Biochemist: The target is the abortive infection protein AbiEi from Bifidobacterium longum, possibly just one domain of it, and the binder is a nanobody.

Target sequence: MRKVADNRFAIGLASAITMFGHTVRVYDLERTICDLFRSRSTVDPQDLQSAFQNYMRSAHTDLVKLMNYAHEFRLVNVMRPYLEAVMPA

Starting nanobody: QVQLVETGGGLVQPGGSLKLSCAASGSISRISVMGWYRQAPGKQRELVATMIKKRPFTSEDSVKGRFTISRDNAKNTVYLQMNSLKPEDTAVYYCNAIDDTDDDLDYWGQGTQVTVSS

Here is the predicted structure of the unmutated complex.
Amino acid sequence: MRKVADNRFAIGLASAITMFGHTVRVYDLERTICDLFRSRSTVDPQDLQSAFQNYMRSAHTDLVKLMNYAHEFRLVNVMRPYLEAVMPA
Amino acid sequence: QVQLVETGGGLVQPGGSLKLSCAASGSISRISVMGWYRQAPGKQRELVATMIKKRPFTSEDSVKGRFTISRDNAKNTVYLQMNSLKPEDTAVYYCNAIDDTDDDLDYWGQGTQVTVSS
Repeated sequence: MRKVADNRFAIGLASAITMFGHTVRVYDLERTICDLFRSRSTVDPQDLQSAFQNYMRSAHTDLVKLMNYAHEFRLVNVMRPYLEAVMPA
Repeated sequence: QVQLVETGGGLVQPGGSLKLSCAASGSISRISVMGWYRQAPGKQRELVATMIKKRPFTSEDSVKGRFTISRDNAKNTVYLQMNSLKPEDTAVYYCNAIDDTDDDLDYWGQGTQVTVSS
């Protein structure tokens, strides 16, 4: 089974593939957002912004988890403007 | 080039409060994002609260509104106000800062112990 990073399957799908045999929640919303930012050069900027806004409006937003993932993927500086634009407090 | 010093840890009873401080010194203009992490015995380090360079995030809700991150720009210090402390909050609390231009460059403090006795 080939694993292709596929943003079209972001919502609700689970992937059990881990580097260390752990169950990883690779389909949670926070990981999906990070994956979109990792491939932002191939994503329409309006779609990226809309996906981020939809995430921020969801009932399951977990900003600490999002920032943990962004740190792990070296995306904190890239995501910062989007965070500042949609969550001024 | 950036030094972070945590203070304010200690022993507290359940339901009590502590205020942690992280004073930054050195090339502080290089700091993009600051945050508080904690590591309990036998667990991985986890982000507790974060603050991005120009704006505090209210994302400190990781502990259900019990913790609040704030900043004193005049002192180059970020704080973590911890209220309604529980035994599961027992951990070493670390301050972390991310370099403005290089996400691979982290700055970490030495940590401050918080112990909540049951």

What does the site look like?

Structural biologist: The target's helices carry hydrophobic L63, V64, M67 and L83 alongside H71, R80 and E84, while its loops supply R74 to N77 and M87 to A89. Nanobody numbering simply runs along the chain. No design here has been made or tested, and all structures and binding effects are predictions.

Biochemist: What happens with V33D in CDR1, T50V in CDR2, and D99G and D103Y in CDR3?

Structural biologist: The variant ranks lower than the start, which remains the baseline. V33 originally rests against target V76, and D103 hydrogen-bonds to target V76 and N77. Either loss could matter, but the variant has no reliable pose to inspect.

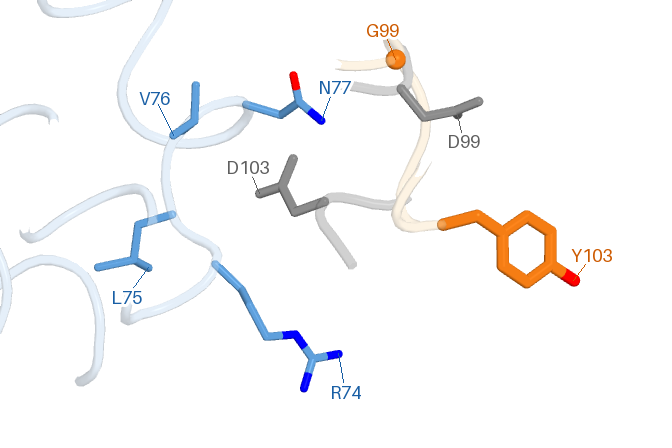
D103Y and D99G overlaid on the earlier pose by target R74 to N77, with old side chains gray, new ones orange and target residues blue. Throughout, dashed lines are the polar contacts of just the one model drawn; the text follows the consensus of the predictions, so the two can differ.

Biochemist: And V33F, with P56V in CDR2 and L105A in CDR3?

Structural biologist: This is predicted to bind far better and becomes the baseline. F33 gives up valine's contact with target V76 and only grazes target R80, while positions 56 and 105 make no lasting contact before or after. However, the binder's M34 now packs against target M67, H71 and V76. The benefit may be indirect, through burial of that largely hydrophobic patch, and no single mutation can be credited.

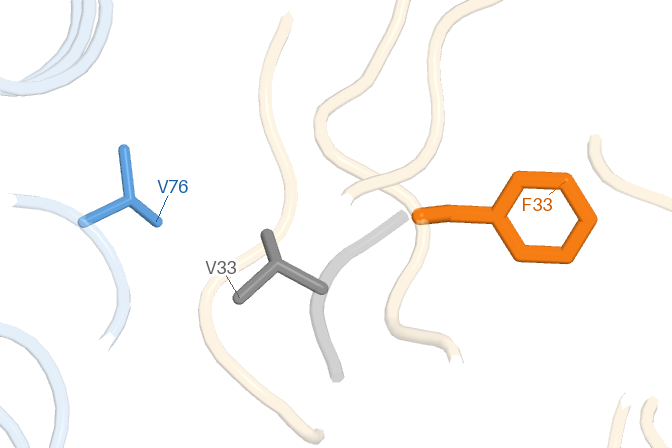
V33F beside target V76.

Biochemist: What about S32P, I52N, F57M and D102G?

Structural biologist: The modelled interface deteriorates sharply, leaving no dependable pose. In the baseline, CDR2's I52 and F57 together cover target L63, M67 and M87. Polar asparagine and flexible methionine may cover them less well, though proline and glycine could also disturb the other loops.

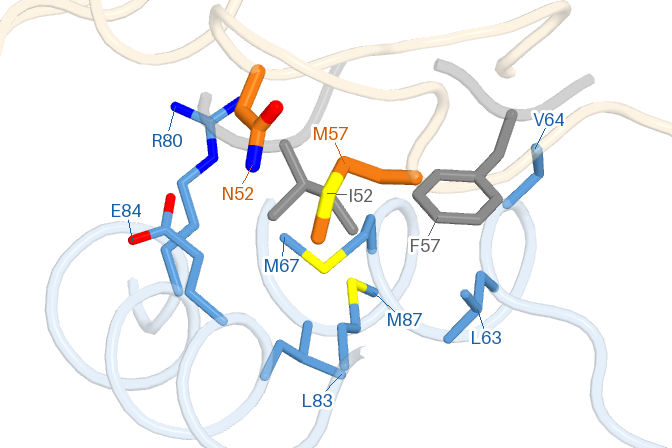
F57M and I52N overlaid on the earlier pose near target L63, M67 and M87.

Biochemist: Suppose we take M51Q in CDR2 with D100Y, D102N and D103W in CDR3.

Structural biologist: That ranks far lower, with its placement uncertain. D103 lies against target R74 and hydrogen-bonds to target N77, whereas the other three touch little or nothing. Trading three acidic residues for neutral ones, two of them bulky, plausibly suits this polar loop poorly.

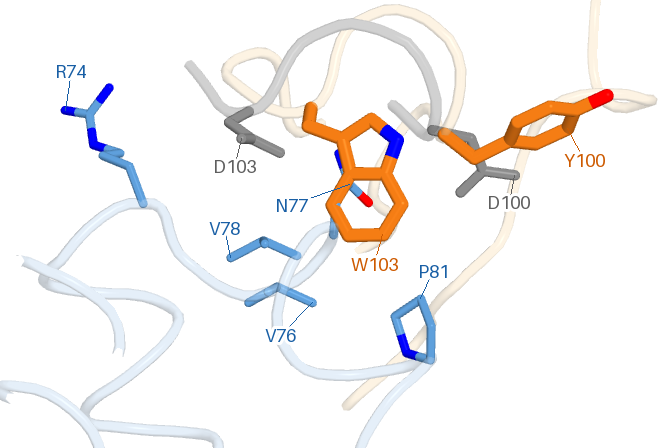
D103W and D100Y overlaid on the earlier pose near target R74, V76 and N77.

Biochemist: How do R55G and F57I in CDR2 fare with D102P?

Structural biologist: They are predicted to bind far worse. Glycine loses R55's contact with target M87, I57 only brushes target L63 and M67, and P102 loses a faint contact with target N77. The pose shifts, with the binder's F33 gaining packing as M34 loses it. Thinner hydrophobic coverage or a proline-constrained CDR3 could be responsible.

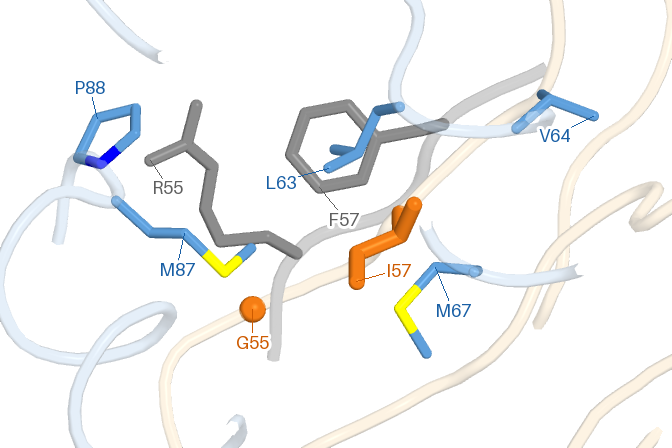
F57I and R55G with target L63, M67 and M87.

Biochemist: And F57I with D99L and D106S in CDR3?

Structural biologist: The ranking is about unchanged, so the baseline stays. I57 packs on target L63 and V64 instead of L63 and M87. L99 keeps the hydrogen bond to target N77, which uses the binder's backbone, while S106 loses aspartate's bond to target H71. The pose shifts, and F33 takes over target M67 and V76 from M34, so gains and losses may cancel.

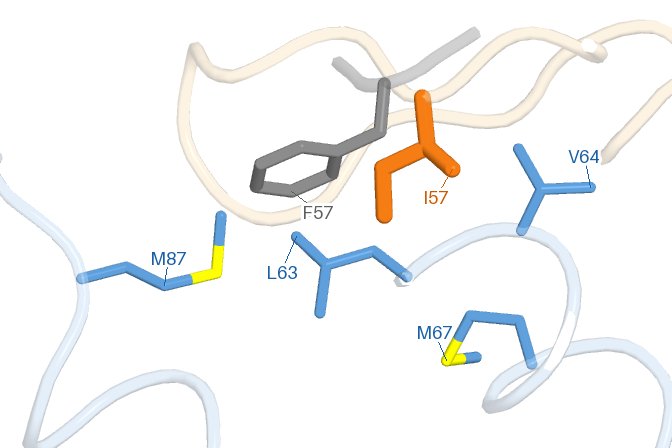
F57I with target L63, V64, M67 and M87.

Biochemist: What do S32K in CDR1, F57M and D100N do?

Structural biologist: The modelled interface deteriorates greatly. Where serine barely reaches target R80, K32 brings a positive charge close to it, probably causing repulsion. M57 keeps target M87 but loses L63, and N100 still just skims target N77. In the shifted pose, the binder's M34 and I52 also leave target M67.

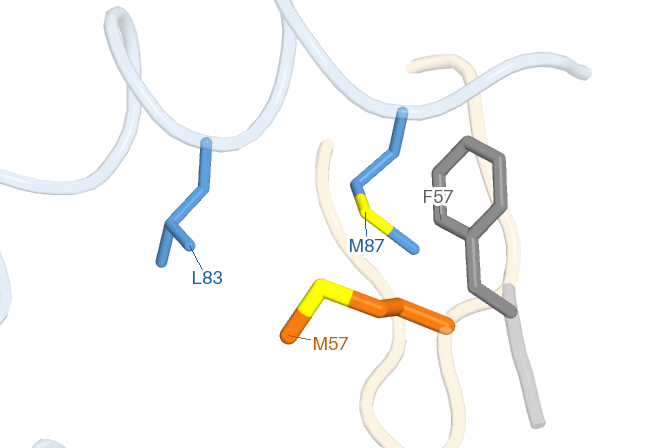
F57M near target L83 and M87, with the old binder overlaid on the new pose.

Biochemist: How about I52T and F57P, with I98G and D104E in CDR3?

Structural biologist: These rank far lower and yield no trustworthy pose. The mutations alter two hydrophobic CDR2 contacts, remove the I98 side chain from target H71 and lengthen the salt-bridge partner of target R74. I cannot separate their effects.

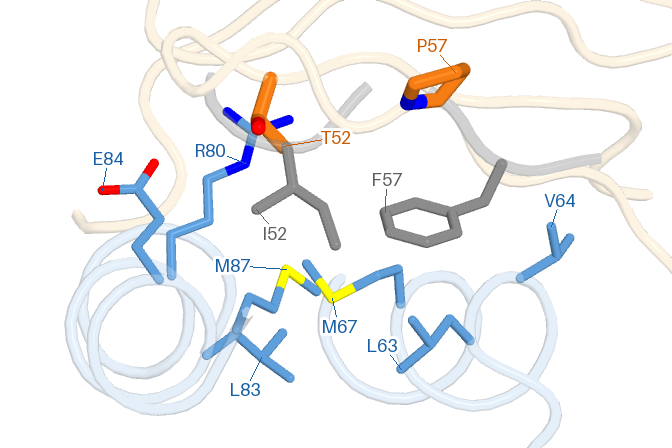
I52T and F57P overlaid on the earlier pose near target L63, M67 and M87.

Biochemist: And I52T, R55G and T58I in CDR2, plus D106S?

Structural biologist: The variant is predicted to bind better and becomes the baseline. The pose shifts: position 52 leaves target M67 and M87, and its threonine packs on target R80 and E84, hydrogen-bonding to the latter. I58 covers target L63, V64 and M67, where threonine hardly touched. F33 again replaces M34 on target M67 and V76. Matching polar and hydrophobic groups this way seems to outweigh the contacts given up at 55 and 106.

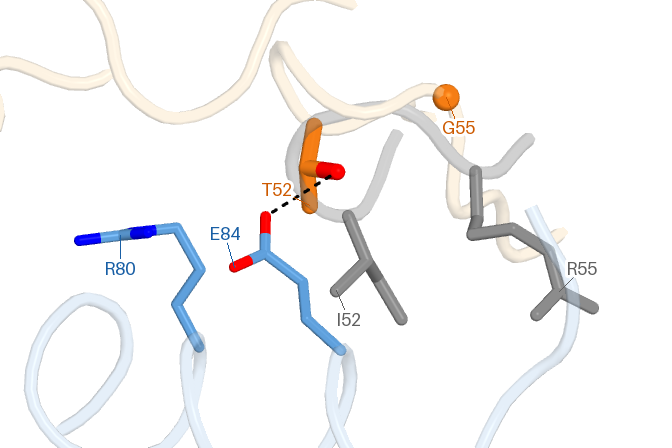
I52T and R55G with target R80 and E84, the old binder overlaid on the new pose.

Biochemist: What follows from K54T, F57L and I58F in CDR2, with D104L?

Structural biologist: It ranks far lower, and no pose is convincing. In this baseline, D104 hydrogen-bonds to the backbone of target L75, V76 and N77, and to the N77 side chain. Leucine's side chain cannot hydrogen-bond, making it a likely culprit, although K54's contact with target E84 and I58's packing are also at stake.

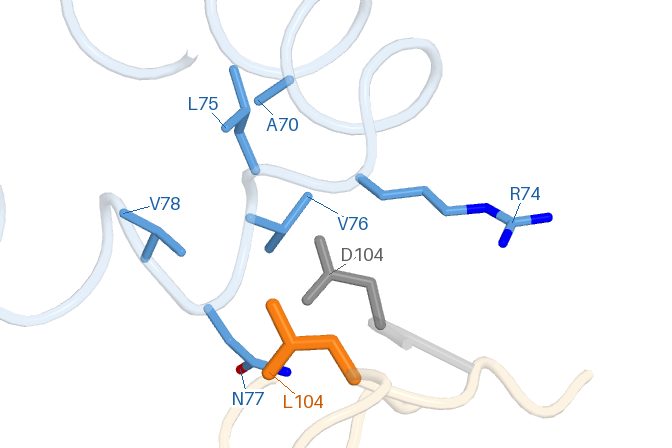
D104L overlaid on the earlier pose beside target R74 to N77.

Biochemist: What if the mutations are S32T, F33V, T52V and D104Q?

Structural biologist: The modelled interface deteriorates. T32 preserves the bond to target N77, but V33 reaches only target V76, where phenylalanine also spans M67 and R80. V52 lacks the hydroxyl for bonding to target E84, and Q104 keeps only part of aspartate's network. New contacts from the binder's K53 apparently do not compensate.

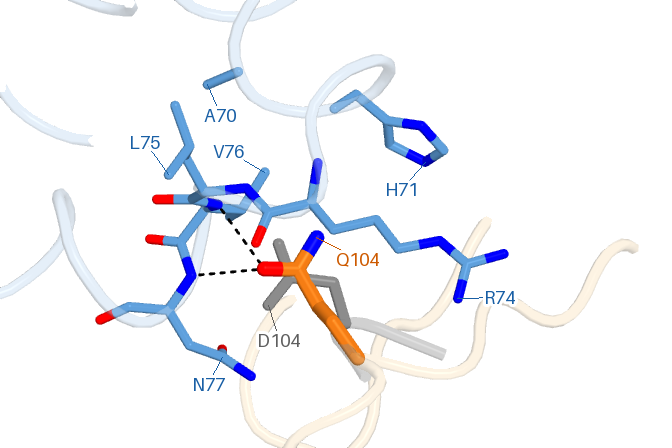
D104Q beside target R74 to N77.

Biochemist: And F33H, V56G, D99E and, at the base of CDR3, N96Y?

Structural biologist: That combination is predicted to bind far worse, without a credible pose. Histidine is more polar than phenylalanine, and glycine removes V56's packing on target E84 and M87. Both may weaken the hydrophobic contact, but the CDR3 mutations could contribute.

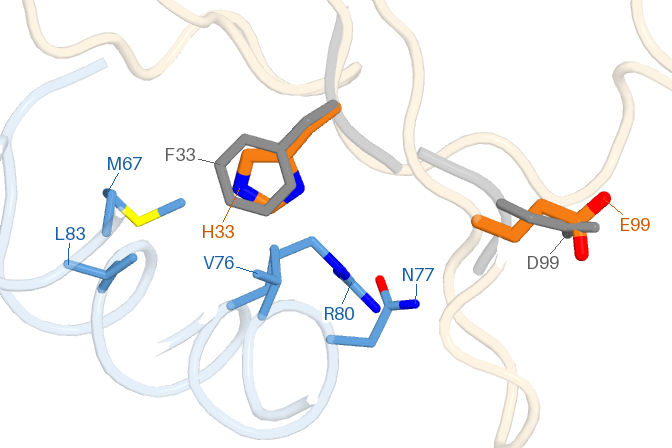
F33H and D99E overlaid on the earlier pose near target M67, V76, N77 and R80.

Biochemist: Where do F33D, I58F, D100T and D103M land?

Structural biologist: They rank lower. D33 gains a salt bridge with target R80 but abandons target M67 and V76. F58 retains isoleucine's contacts and adds target L83, while positions 100 and 103 stay marginal. The charge pair seems a poor exchange for the ring's packing.

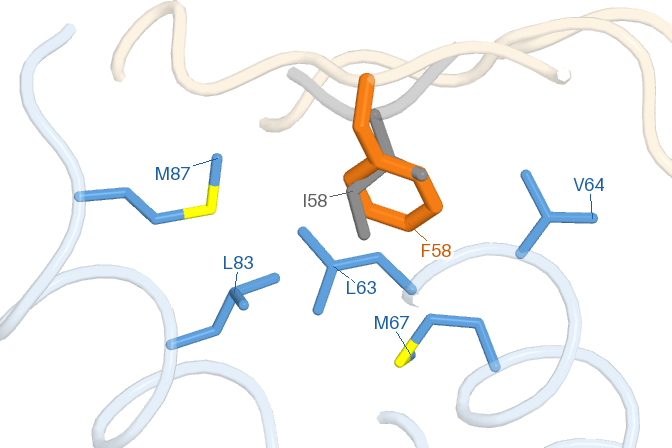
I58F among target L63, V64, M67 and L83.

Biochemist: What about K53R, K54R and F57I in CDR2, with D99L?

Structural biologist: The modelled interface improves, making this the baseline. R53 now just reaches target E84, and R54 packs on it as lysine did. I57 still grazes target M87, and L99 retains its backbone bond to target N77. The binder's S32 and D100 gain packing on target R80 and N77, respectively. Arginine may suit the acidic neighbour, but these modest changes do not clearly explain the gain.

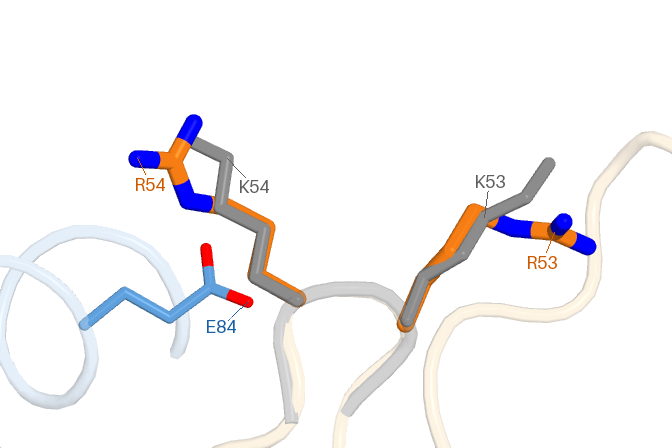
K54R and K53R near target E84.

Biochemist: And R53L, G55L, V56E and D103E?

Structural biologist: Predicted binding is far worse. L53 loses touch with target E84, and E56 gives up valine's packing on target E84 and M87, perhaps because its charge is unwelcome there. L55 gains target L83 and E84, and E103 a backbone bond to target R74, but I58 slips off target L63 and M67.

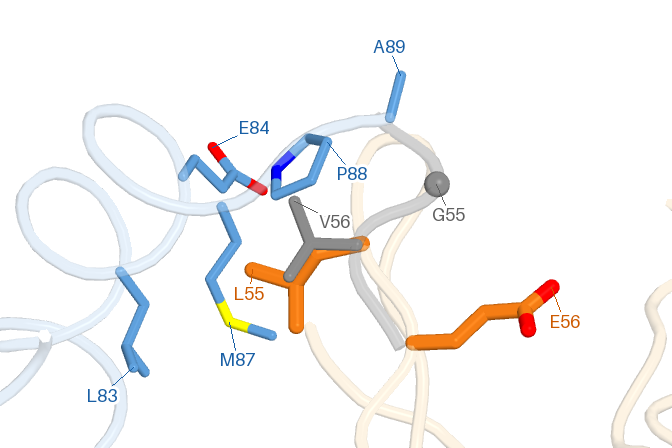
V56E and G55L near target L83, E84 and M87.

Biochemist: How does R54P, I57V, I58A and D104Q compare?

Structural biologist: It ranks lower. P54 still touches target E84 and V57 packs more widely, but A58 loses target M67 and L83, and V56 loses its packing. Q104 bonds to the target backbone yet no longer to N77. Shorter aspartate may fit that loop better.

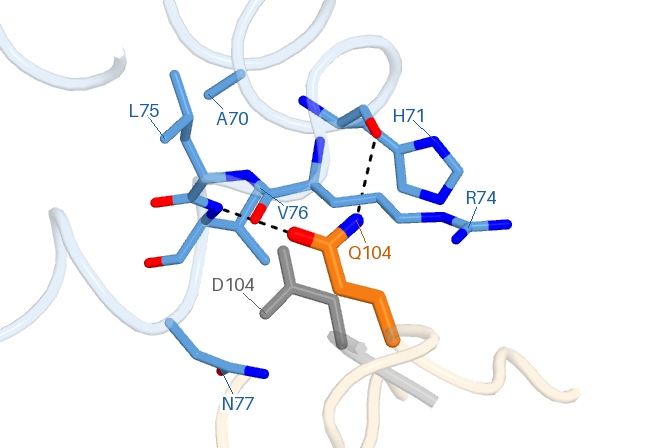
D104Q with target H71 and R74 to N77.

Biochemist: What about F33V, I58A and S59V?

Structural biologist: The modelled interface deteriorates. V33 keeps only target V76, A58 keeps only target L63, and position 59 still barely meets target V64. Both smaller side chains let go of target M67, a plausible cause, and the binder's R53 comes near the like-charged target R80.

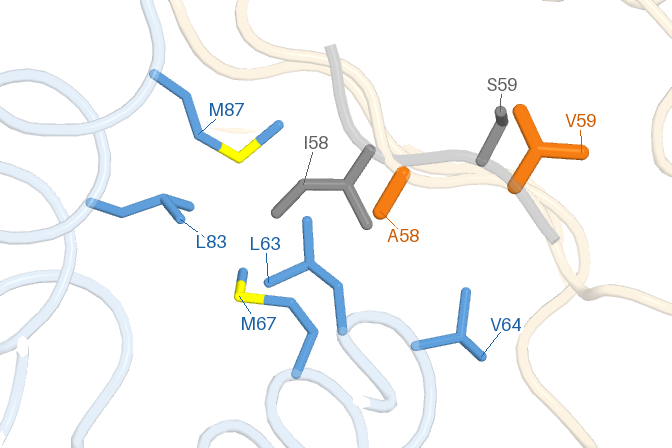
I58A and S59V near target L63, V64, M67 and L83.

Biochemist: And F33E, R54H, G55D and I57V?

Structural biologist: This variant is predicted to bind worse. E33 forms a salt bridge with target R80 but leaves target M67 and V76, and the binder's D100 loses its own bridge to that arginine. H54 adds a hydrogen bond to target E84, while positions 55 and 57 remain peripheral. Again, an acid at 33 appears not to replace the ring.

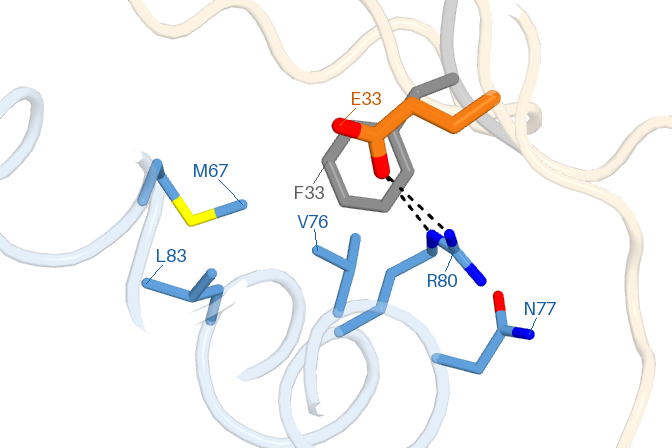
F33E near target M67, V76 and R80.

Biochemist: Which design comes out best overall?

Structural biologist: The baseline carrying V33F, I52T, K53R, K54R, R55G, P56V, F57I, T58I, D99L, L105A and D106S. It ranks far higher than the start, with a confidently predicted interface.

Final nanobody: QVQLVETGGGLVQPGGSLKLSCAASGSISRISFMGWYRQAPGKQRELVATMTRRGVIISEDSVKGRFTISRDNAKNTVYLQMNSLKPEDTAVYYCNAILDTDDDASYWGQGTQVTVSS

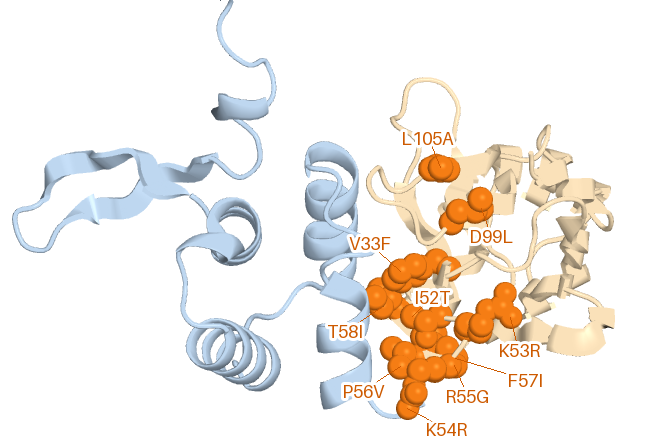
The final complex, with the target pale blue, the binder pale orange and side chains differing from the start as orange spheres.

Biochemist: So what does this target want from a binder?

Structural biologist: The predictions favor hydrophobic coverage bordered by well-placed polar groups. On the binder, that means phenylalanine at 33 across target M67, V76 and R80, isoleucine at 58 on target L63, M67 and L83, valine at 56 on target M87, and isoleucine at 98 on target H71 and V76. Aspartate at 104 holds the target's R74 to N77 loop, helped by S32 and the backbone of 99. T52 and R54 meet target E84, and D100 pairs with target R80.

Since mutations always come in groups, individual preferences are inferences. Still, the predictions argue against smaller or charged residues at 33, alanine at 58, glycine or glutamate at 56, replacing D104, and placing positive charge beside target R80.